# Fitting an antibody to ribosomal protein uS15

The starting design is an antibody Fv that sits across the helices and C-terminal tail of small ribosomal subunit protein uS15 from Roseiflexus castenholzii. None of these binders has been made or assayed, so all structures and outcomes are computed.

Target: MALEKDEKTAIITDYQIHSSDTGSPQVQVALLTERINGLIEHLKVHPHDHHSRRGLLKLVGRRRRLLAYLASKDKDAYRKLIDSLGLRR

Starting design: VH: EVQLVQSGAEVKKPGASVKVSCKASGYTSIYQSIHWVRQAPGQGLEWIGYIIPYYGKATYRRKFQGRVTMTADTSTSTVYMELSSLRSEDTAVYYCARSWAGDLGGGFAYWGQGTLVTVSS VL: DVQVTQSPSSLSASVGDRVTITCRSSQSHKNIFGKDTLSWYLHKPGKAPQLLIYEASSRASGVPDRFSGSGSGTDFTLTISSLQPEDFATYYCQQDYGNSYTFGQGTKVEIK

The predicted pose of the binder on its target:
Amino acid sequence: MALEKDEKTAIITDYQIHSSDTGSPQVQVALLTERINGLIEHLKVHPHDHHSRRGLLKLVGRRRRLLAYLASKDKDAYRKLIDSLGLRR
Amino acid sequence: EVQLVQSGAEVKKPGASVKVSCKASGYTSIYQSIHWVRQAPGQGLEWIGYIIPYYGKATYRRKFQGRVTMTADTSTSTVYMELSSLRSEDTAVYYCARSWAGDLGGGFAYWGQGTLVTVSS
Amino acid sequence: DVQVTQSPSSLSASVGDRVTITCRSSQSHKNIFGKDTLSWYLHKPGKAPQLLIYEASSRASGVPDRFSGSGSGTDFTLTISSLQPEDFATYYCQQDYGNSYTFGQGTKVEIK
């Protein structure tokens, strides 16, 4: 599920580490989390949409790899991000 | 930080309706489902249903079908549960709850503080 | 129609005891990663329920390691290896079926 421009801009603003940041792990995880939320809830309504199911698996895997990277690089930043977004450890 | 804050306690007479609010703060997706759960005195937890705010679509446990309505106001990050035709057995603490963001099968990690609804004559 | 049954409905125990609570669901459900979608909660009067275990056996963050979950399919167990004073509470399992959710009836753990 694709994000609307206004949603994407709000997330970038909230999680950027500086004003020009559109690609940091924090921003990417936040954007992926919003897309993942949308796909999870979409699939409750449309359980047989196998294209979206496959997309969900890809996004969850990508977010997990970014979180692992952030955790290995900066544990404090990782903890702040998971608390802010309400993610499981 | 994710928090769920509910409206205050209510006292109602049989036959009336009650509308409980649940306001989310911190990261809150308009796609994130919000669940309602209640506990009557001396009873266990009972799932009522959930709403997906983006779709405005709710799913209710069969027992409550026809008496419960869930709505959402995405501009204020608030969901509502309205229960009509109240009876004394509807006296309970009502909770809103949700899982972790973008999560597949974690339980309800976040809960509101609860709203006591008392139905008495 | 999904039923979730806990056993026992109540028990009395002392600090330090090992406590075992069982949960049986009438249907199995797993997420897309093959994990059972069975959760355990602790609930005390006047407080919101607290998630202890998710995906049958995973502890939520901040939950002490004396709490463990096990089982798969339709049969699940919560174990408290050494009961502490703060553990006297009611415990609930919950089965998630995607668009339907069912709590067990609860198990009250009381001080002996």
């Amino acid at each position: 599920m694709a994000l609307e421009k206004d949603e994407k801009t709000a997330i970038i603003t909230d999680y950027q580490i500086h004003s020009s940041d559109t690609g940091s792990p924090q921003v990417q995880v936040a954007l992926l989390t919003e897309r993942i939320n949308g796909l999870i809830e979409h699939l409750k309504v449309h359980p047989h949409d196998h294209h979206s199911r496959r997309g969900l698996l890809k996004l969850v895997g990508r977010r997990r790899r970014l979180l692992a990277y952030l955790a290995s690089k900066d544990k404090d930043a990782y903890r702040k991000l998971i608390d802010s977004l309400g993610l499981r450890r | 930080e994710v928090q769920l804050v509910q409206s205050g306690a209510e006292v109602k007479k049989p036959g009336a309706s009650v509308k409980v609010s649940c306001k989310a703060s911190g990261y809150t997706s308009i796609y994130q489902s919000i669940h309602w759960v209640r506990q009557a005195p001396g009873q266990g937890l009972e799932w009522i249903g959930y709403i997906i705010p983006y779709y405005g679509k709710a799913t209710y446990r069969r027992k409550f079908q026809g008496r419960v309505t869930m709505t959402a106001d995405t501009s204020t990050s608030t969901v509502y549960m309205e229960l009509s035709s109240l009876r004394s057995e509807d006296t309970a603490v009502y909770y809103c709850a949700r899982s972790w963001a973008g999560d597949l099968g974690g339980g309800f990690a976040y809960w509101g503080q609860g709203t006591l609804v008392t139905v008495s004559s | 129609d999904v039923q979730v049954t806990q056993s026992p409905s109540s028990l009395s125990a002392s600090v330090g005891d090992r406590v075992t609570i069982t949960c049986r669901s009438s249907q199995s459900h797993k997420n897309i990663f093959g994990k059972d979608t069975l959760s355990w909660y602790l609930h005390k009067p006047g407080k919101a329920p607290q998630l202890l275990i998710y995906e049958a056996s995973s502890r939520a963050s901040g939950v002490p390691d004396r709490f463990s979950g096990s089982g798969s399919g339709t049969d699940f167990t919560l174990t408290i290896s050494s009961l502490q004073p703060e553990d006297f509470a009611t415990y609930y399992c919950q089965q998630d079926y995607g668009n339907s959710y069912t709590f067990g009836q609860g198990t009250k753990v009381e001080i002996k």

Binder residues are marked HC (heavy chain) or LC (light chain), and unmarked residues are the target's. Numbering is sequential along each chain.

In CDR-H1, HC Y27, HC S29 and HC Y31 gather around E34 and N37. CDR-H3 lays HC W100 against the tail and hydrogen-bonds to R63 through its backbone. HC D103 and LC E55 form salt bridges with R88, while LC I32 and LC F33 cover L57. Each design is compared with its parent, the best so far.

## HC Y27→M

Would HC Y27→M count as an affinity-maturing change?

Prediction: No, affinity stays flat. Methionine keeps the contact with L85 but gives up T33 and the hydrogen bonds to E34 and N37. New contacts nearby with L3 and E7 may compensate. The parent stays.

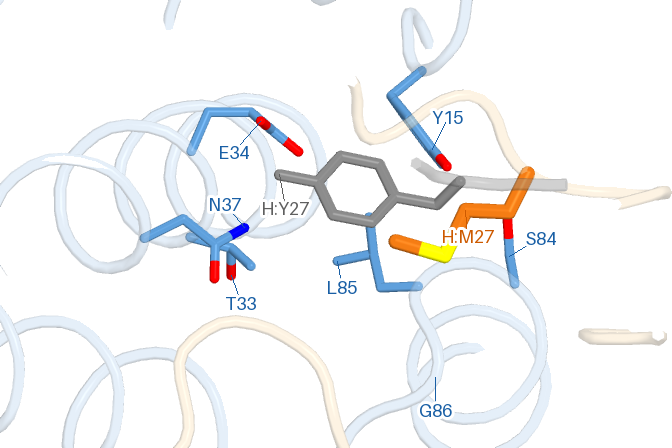
HC Y27→M near T33, E34, N37 and L85, with the old side chain gray, the new one orange and target residues blue. Here and below, any dashes link polar atoms that lie close in one sampled model; some don't hold up in repeat predictions, and the text doesn't count them.

## HC Y31→R/S99→T/L104→I and LC S58→T

With these four mutations, would the binder hold the target more firmly?

Prediction: Yes, slightly more firmly, and this becomes the parent. Where tyrosine only packed, HC R31 forms salt bridges with E7 and E34. HC I104 keeps I40, adding L56 and a backbone hydrogen bond to R88. Neither threonine makes steady contact, and no single mutation can claim the gain.

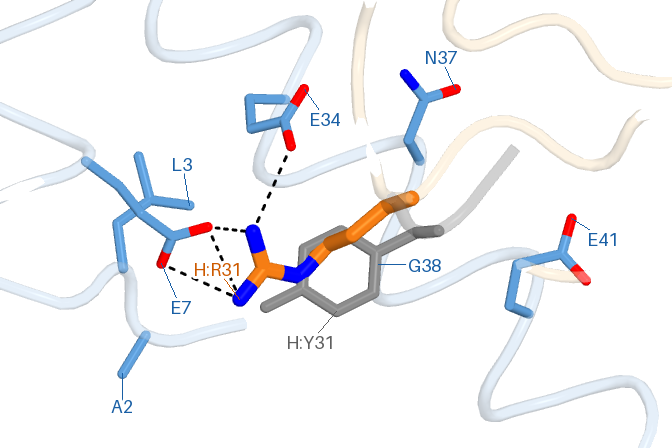
HC Y31→R beside E7, E34, N37 and G38.

## HC Y50→W/R98→M/I104→V and LC Y101→W

Assuming this variant were built, would it beat the parent at binding?

Prediction: Probably not; it would fall short. The smaller HC V104 keeps I40 but loses L56 and the bond to R88. The other three positions only graze the target in the parent and touch it even less now.

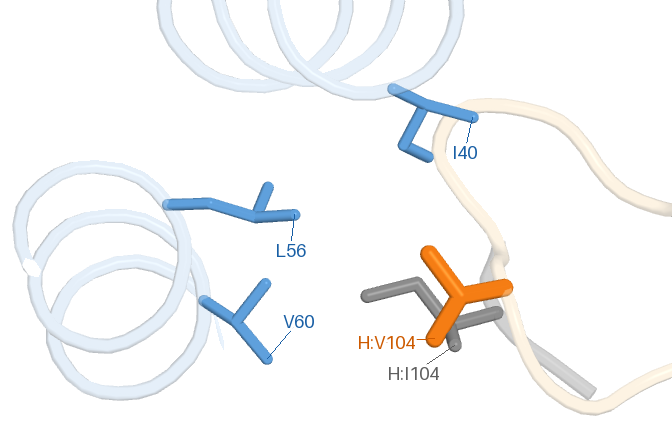
HC I104→V with I40, L56 and V60.

## HC R31→Q

Does HC R31→Q mature affinity?

Prediction: No, it erodes affinity. Glutamine still lies against N37 and G38 and bonds to the backbone of E34, but a neutral amide cannot form the salt bridges to E7 and E34. Farther away, LC E55 loses its bridge to R88.

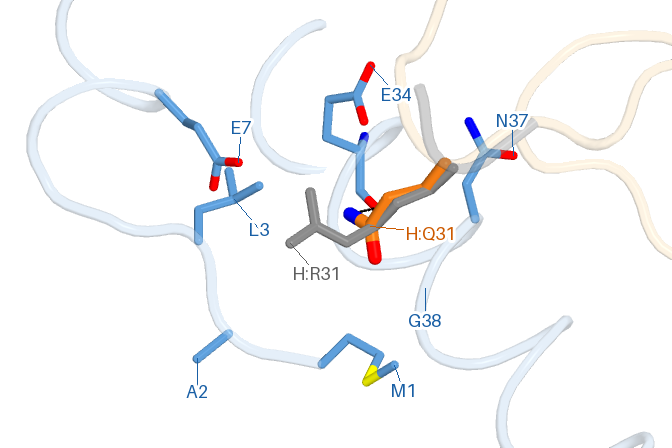
HC R31→Q among E7, E34, N37 and G38.

## HC R31→Y

Would returning to tyrosine with HC R31→Y give a firmer hold?

Prediction: No, about as firm as before, so arginine stays. Tyrosine also lacks the salt bridges, but its ring spreads over M1, E34, N37, G38 and E41. Broad packing can apparently stand in for charge, whereas glutamine supplies neither.

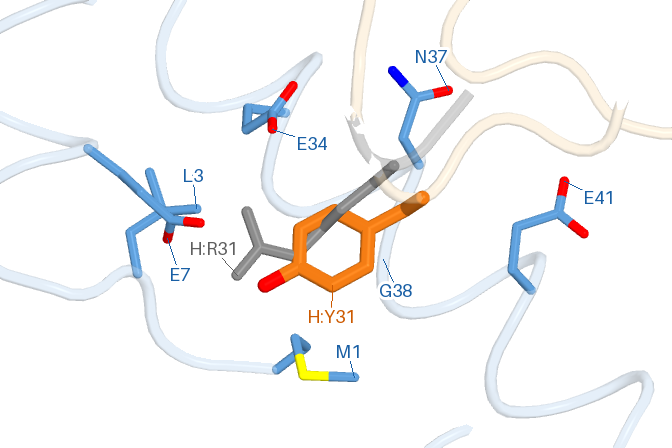
HC R31→Y with M1, E34, N37, G38 and E41.

## HC D103→Q/I104→L and LC Y54→E/E55→W

If built, would this design outbind the parent?

Prediction: Probably not; it would bind less well. R88 loses its salt bridges to HC D103 and LC E55 and gains one to LC E54. The relocated acid may be an incomplete substitute, though the bond from HC A101 to R63 also disappears.

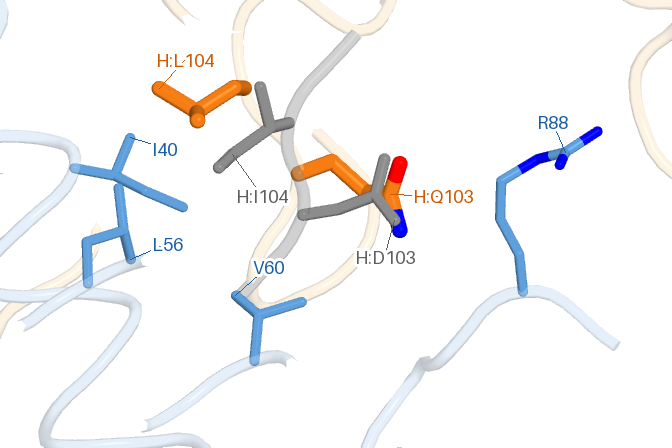
HC D103→Q/I104→L near I40, L56, V60 and R88.

## HC Y27→M/I52→E/K57→L

Would these three mutations be considered affinity-maturing?

Prediction: No, affinity is about level, and the parent stays. HC M27 leaves T33 and L85 for D14 and Y15. HC E52 rests on E41 as isoleucine did, and HC L57 gives up only a glancing touch on V45.

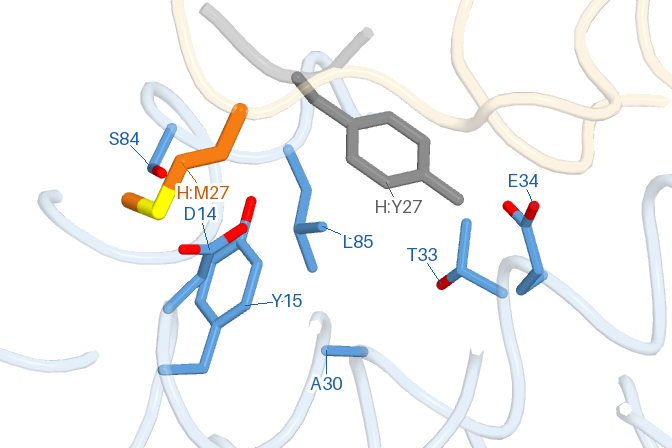
HC Y27→M with D14, Y15, T33 and L85.

## HC W100→H/A101→W/G102→Y

With this CDR-H3 sequence, would the binder grip more firmly?

Prediction: No, far less firmly. The parent's loop rests on the tail and bonds through its backbone to N37, R63 and G86. The variant cannot be placed reliably, so its contacts are unknown. Large rings plausibly crowd a stretch where the backbone must come close.

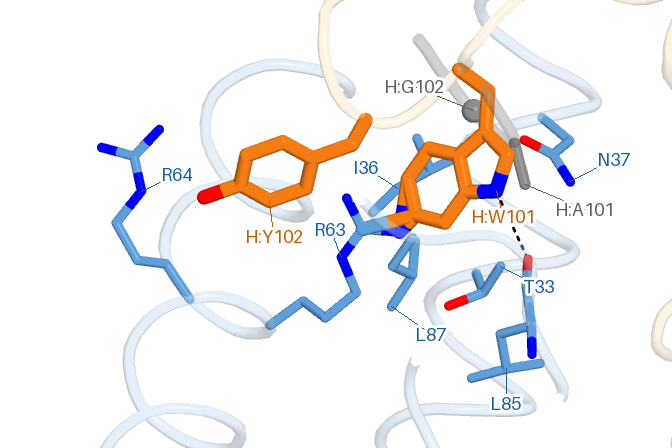
HC A101→W/G102→Y near N37, R63 and L85, with the old binder laid onto the new pose.

## LC N31→E

Would an LC N31→E variant beat the parent at binding?

Prediction: Most likely yes, by a little, and it becomes the parent. Neither side chain touches the target steadily. Elsewhere HC Y50 gains contact with K44 and HC Y54 loses its bond to E4, which does not clearly explain the gain.

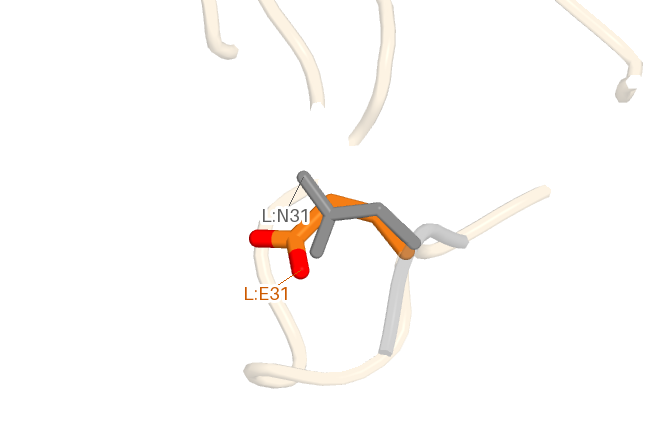
LC N31→E, with no target residue close enough to draw.

## HC W100→Y/A101→H/G106→A

Is this an affinity-maturing combination?

Prediction: No, affinity falls. HC Y100 keeps L87 and R88 but loses G86, and HC I104 loses its backbone bond to R88. HC H101 preserves its backbone bonds and adds L85, apparently too little to compensate. HC A106 makes no steady contact.

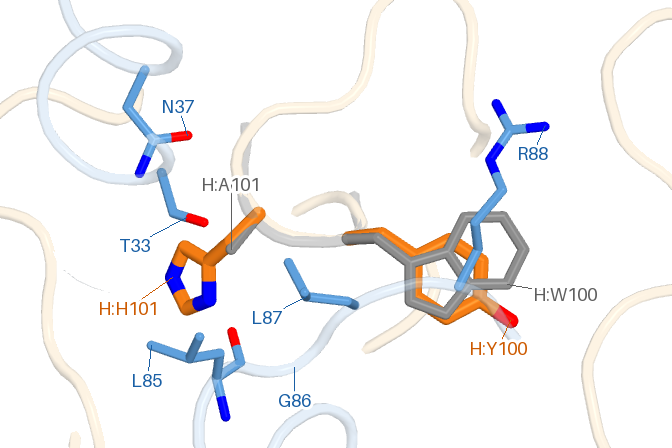
HC W100→Y/A101→H beside L85, G86, L87 and R88.

## HC R31→Y/Q32→D/I52→L

Would these three mutations tighten the binder's hold?

Prediction: No, they loosen it greatly. HC Y31 shifts toward I11, the salt bridges vanish, and both HC Y27 and HC S29 lose their bonds to E34. HC L52 keeps E41. HC D32 bonds to N37, but its negative charge may sit poorly by this acidic helix.

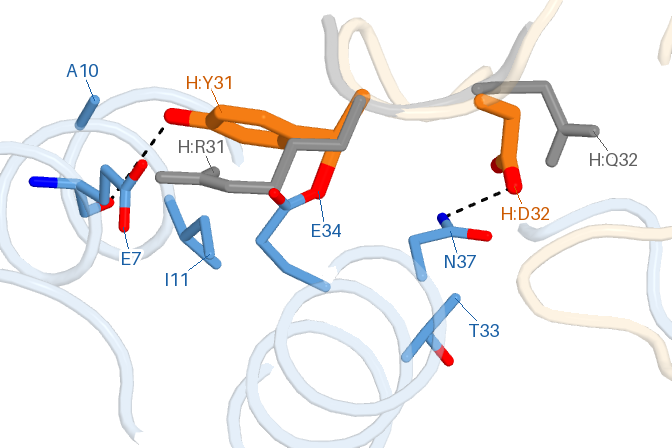
HC R31→Y/Q32→D near E7, I11, E34 and N37, with the old binder laid onto the new pose.

## HC R31→Y/I104→L and LC F33→L/T58→S

Suppose this variant were made: would it outbind the parent?

Prediction: Probably not; they would be even, and the parent stays. HC Y31 trades the salt bridges for a hydrogen bond to E4. HC L104 loses L56 and LC L33 loses V60, perhaps offset by added CDR-H1 packing.

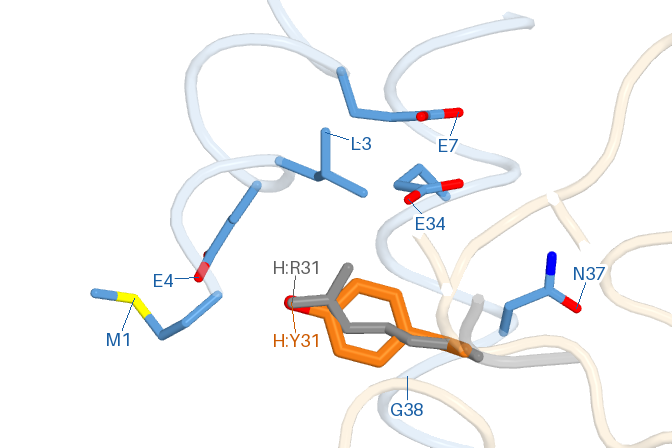
HC R31→Y with E4, E34, N37 and G38.

## HC R31→L/Q32→L/D103→W/Y110→Q

Would this set mature affinity?

Prediction: No, it erodes affinity severely. No trustworthy placement emerges, so we can reason only from the parent. Removing the charged partners of E7, E34 and R88 may undermine two regions at once, and the ring against G86 goes too.

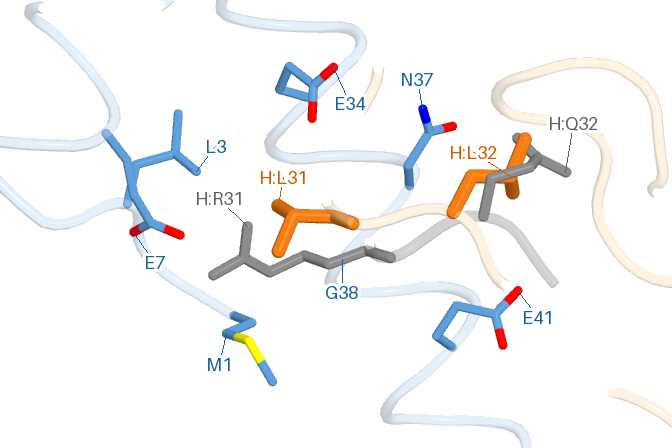
HC R31→L/Q32→L near E7, E34 and N37.

## HC R31→Y/I34→M and LC E31→N/F33→L

Carrying these mutations, would the binder hold on more firmly?

Prediction: No, about as firmly as the parent, which stays. HC Y31 packs broadly and hydrogen-bonds to E7, possibly balancing the lost salt bridges. LC L33 loses V60 and only brushes L57, while HC M34 and LC N31 make no steady contact.

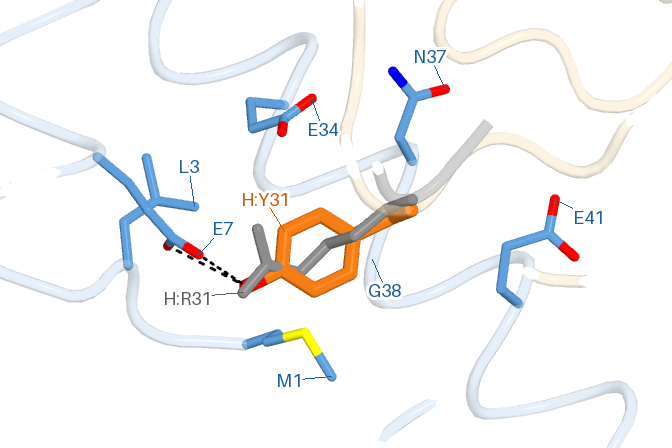
HC R31→Y among M1, E7, E34, N37 and G38.

## HC I30→L/R31→Y/Q32→S and LC T37→D

Would this design, once built, bind better than the parent?

Prediction: Probably not; it would fall far short. HC L30 and HC Y31 both engage E7 and E34, though without salt bridges. HC S32 still only skims N37, and LC D37 makes no steady contact. Packing on E41, K44 and G86 is lost elsewhere, which only partly explains so large a drop.

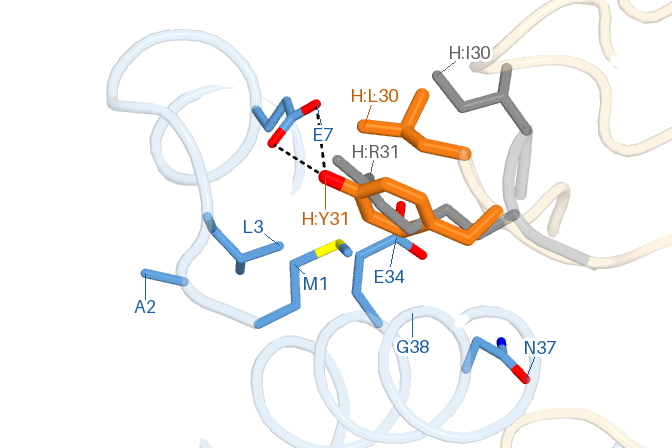
HC I30→L/R31→Y beside M1, E7, E34 and N37.

## HC I34→M/Y54→R and LC E31→N

Do these three mutations mature affinity?

Prediction: Yes, affinity improves, and this becomes the parent. Where tyrosine had no steady contact, HC R54 forms salt bridges with E4 and E7, although HC R31 loses its bridge to E34. The other two mutations make no steady contact, so the arginine is a plausible contributor, but it is never tried alone.

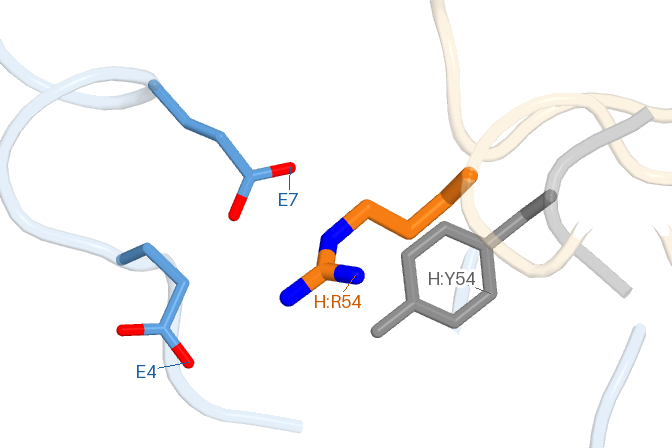
HC Y54→R with E4 and E7.

## HC I30→R

Would HC I30→R make the hold firmer?

Prediction: No, it is about as firm as before, and the parent stays. Arginine keeps the backbone bond to E34, loses isoleucine's packing on E7 and forms no salt bridge. Merely placing a positive charge near acids seems insufficient.

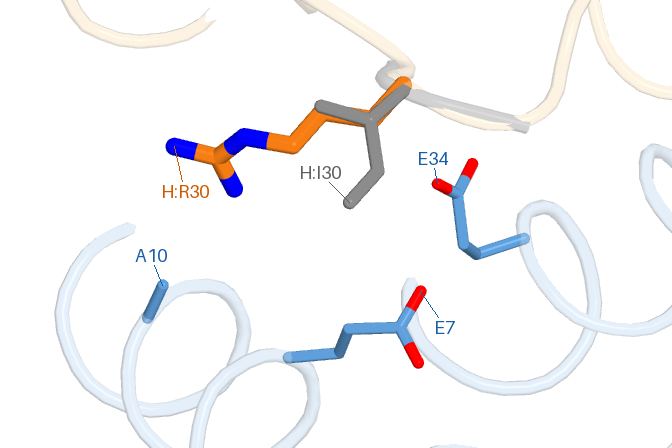
HC I30→R near E7, A10 and E34.

## What does this target want from a binder?

The best design carries HC Y31→R/I34→M/Y54→R/S99→T/L104→I and LC S58→T, with LC position 31 back at asparagine. It is predicted to bind far better than the start, through a confidently modelled interface.

Final design: VH: EVQLVQSGAEVKKPGASVKVSCKASGYTSIRQSMHWVRQAPGQGLEWIGYIIPRYGKATYRRKFQGRVTMTADTSTSTVYMELSSLRSEDTAVYYCARTWAGDIGGGFAYWGQGTLVTVSS VL: DVQVTQSPSSLSASVGDRVTITCRSSQSHKNIFGKDTLSWYLHKPGKAPQLLIYEASTRASGVPDRFSGSGSGTDFTLTISSLQPEDFATYYCQQDYGNSYTFGQGTKVEIK

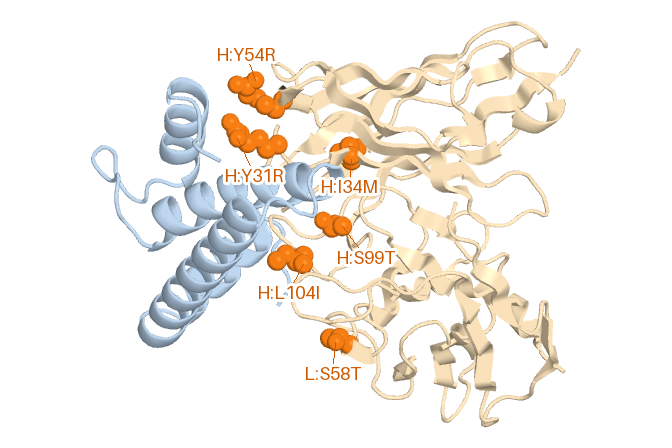
The final complex, with the target pale blue, the binder pale orange and side chains that differ from the start as orange spheres.

At the acidic patch of E4, E7 and E34, the predictions favor arginines that reach a partner, as HC R31 and HC R54 do. Tyrosine serves about equally at HC position 31, but glutamine does not. HC position 27 accepts tyrosine or methionine.

Along the tail, they favor the large ring of HC W100, followed by small HC A101 and HC G102, whose backbones bond to R63. R88 is best met by the acids HC D103 and LC E55. The hydrophobic patch of I40, L56 and L57 suits isoleucine or leucine at HC position 104 and nonpolar side chains at LC positions 32 and 33.

The predictions disfavor crowding the CDR-H3 tip, removing the acids around R88 and replacing HC Q32. Every design that alters this glutamine fares far worse, although all three cautions rest on mutations made in combination.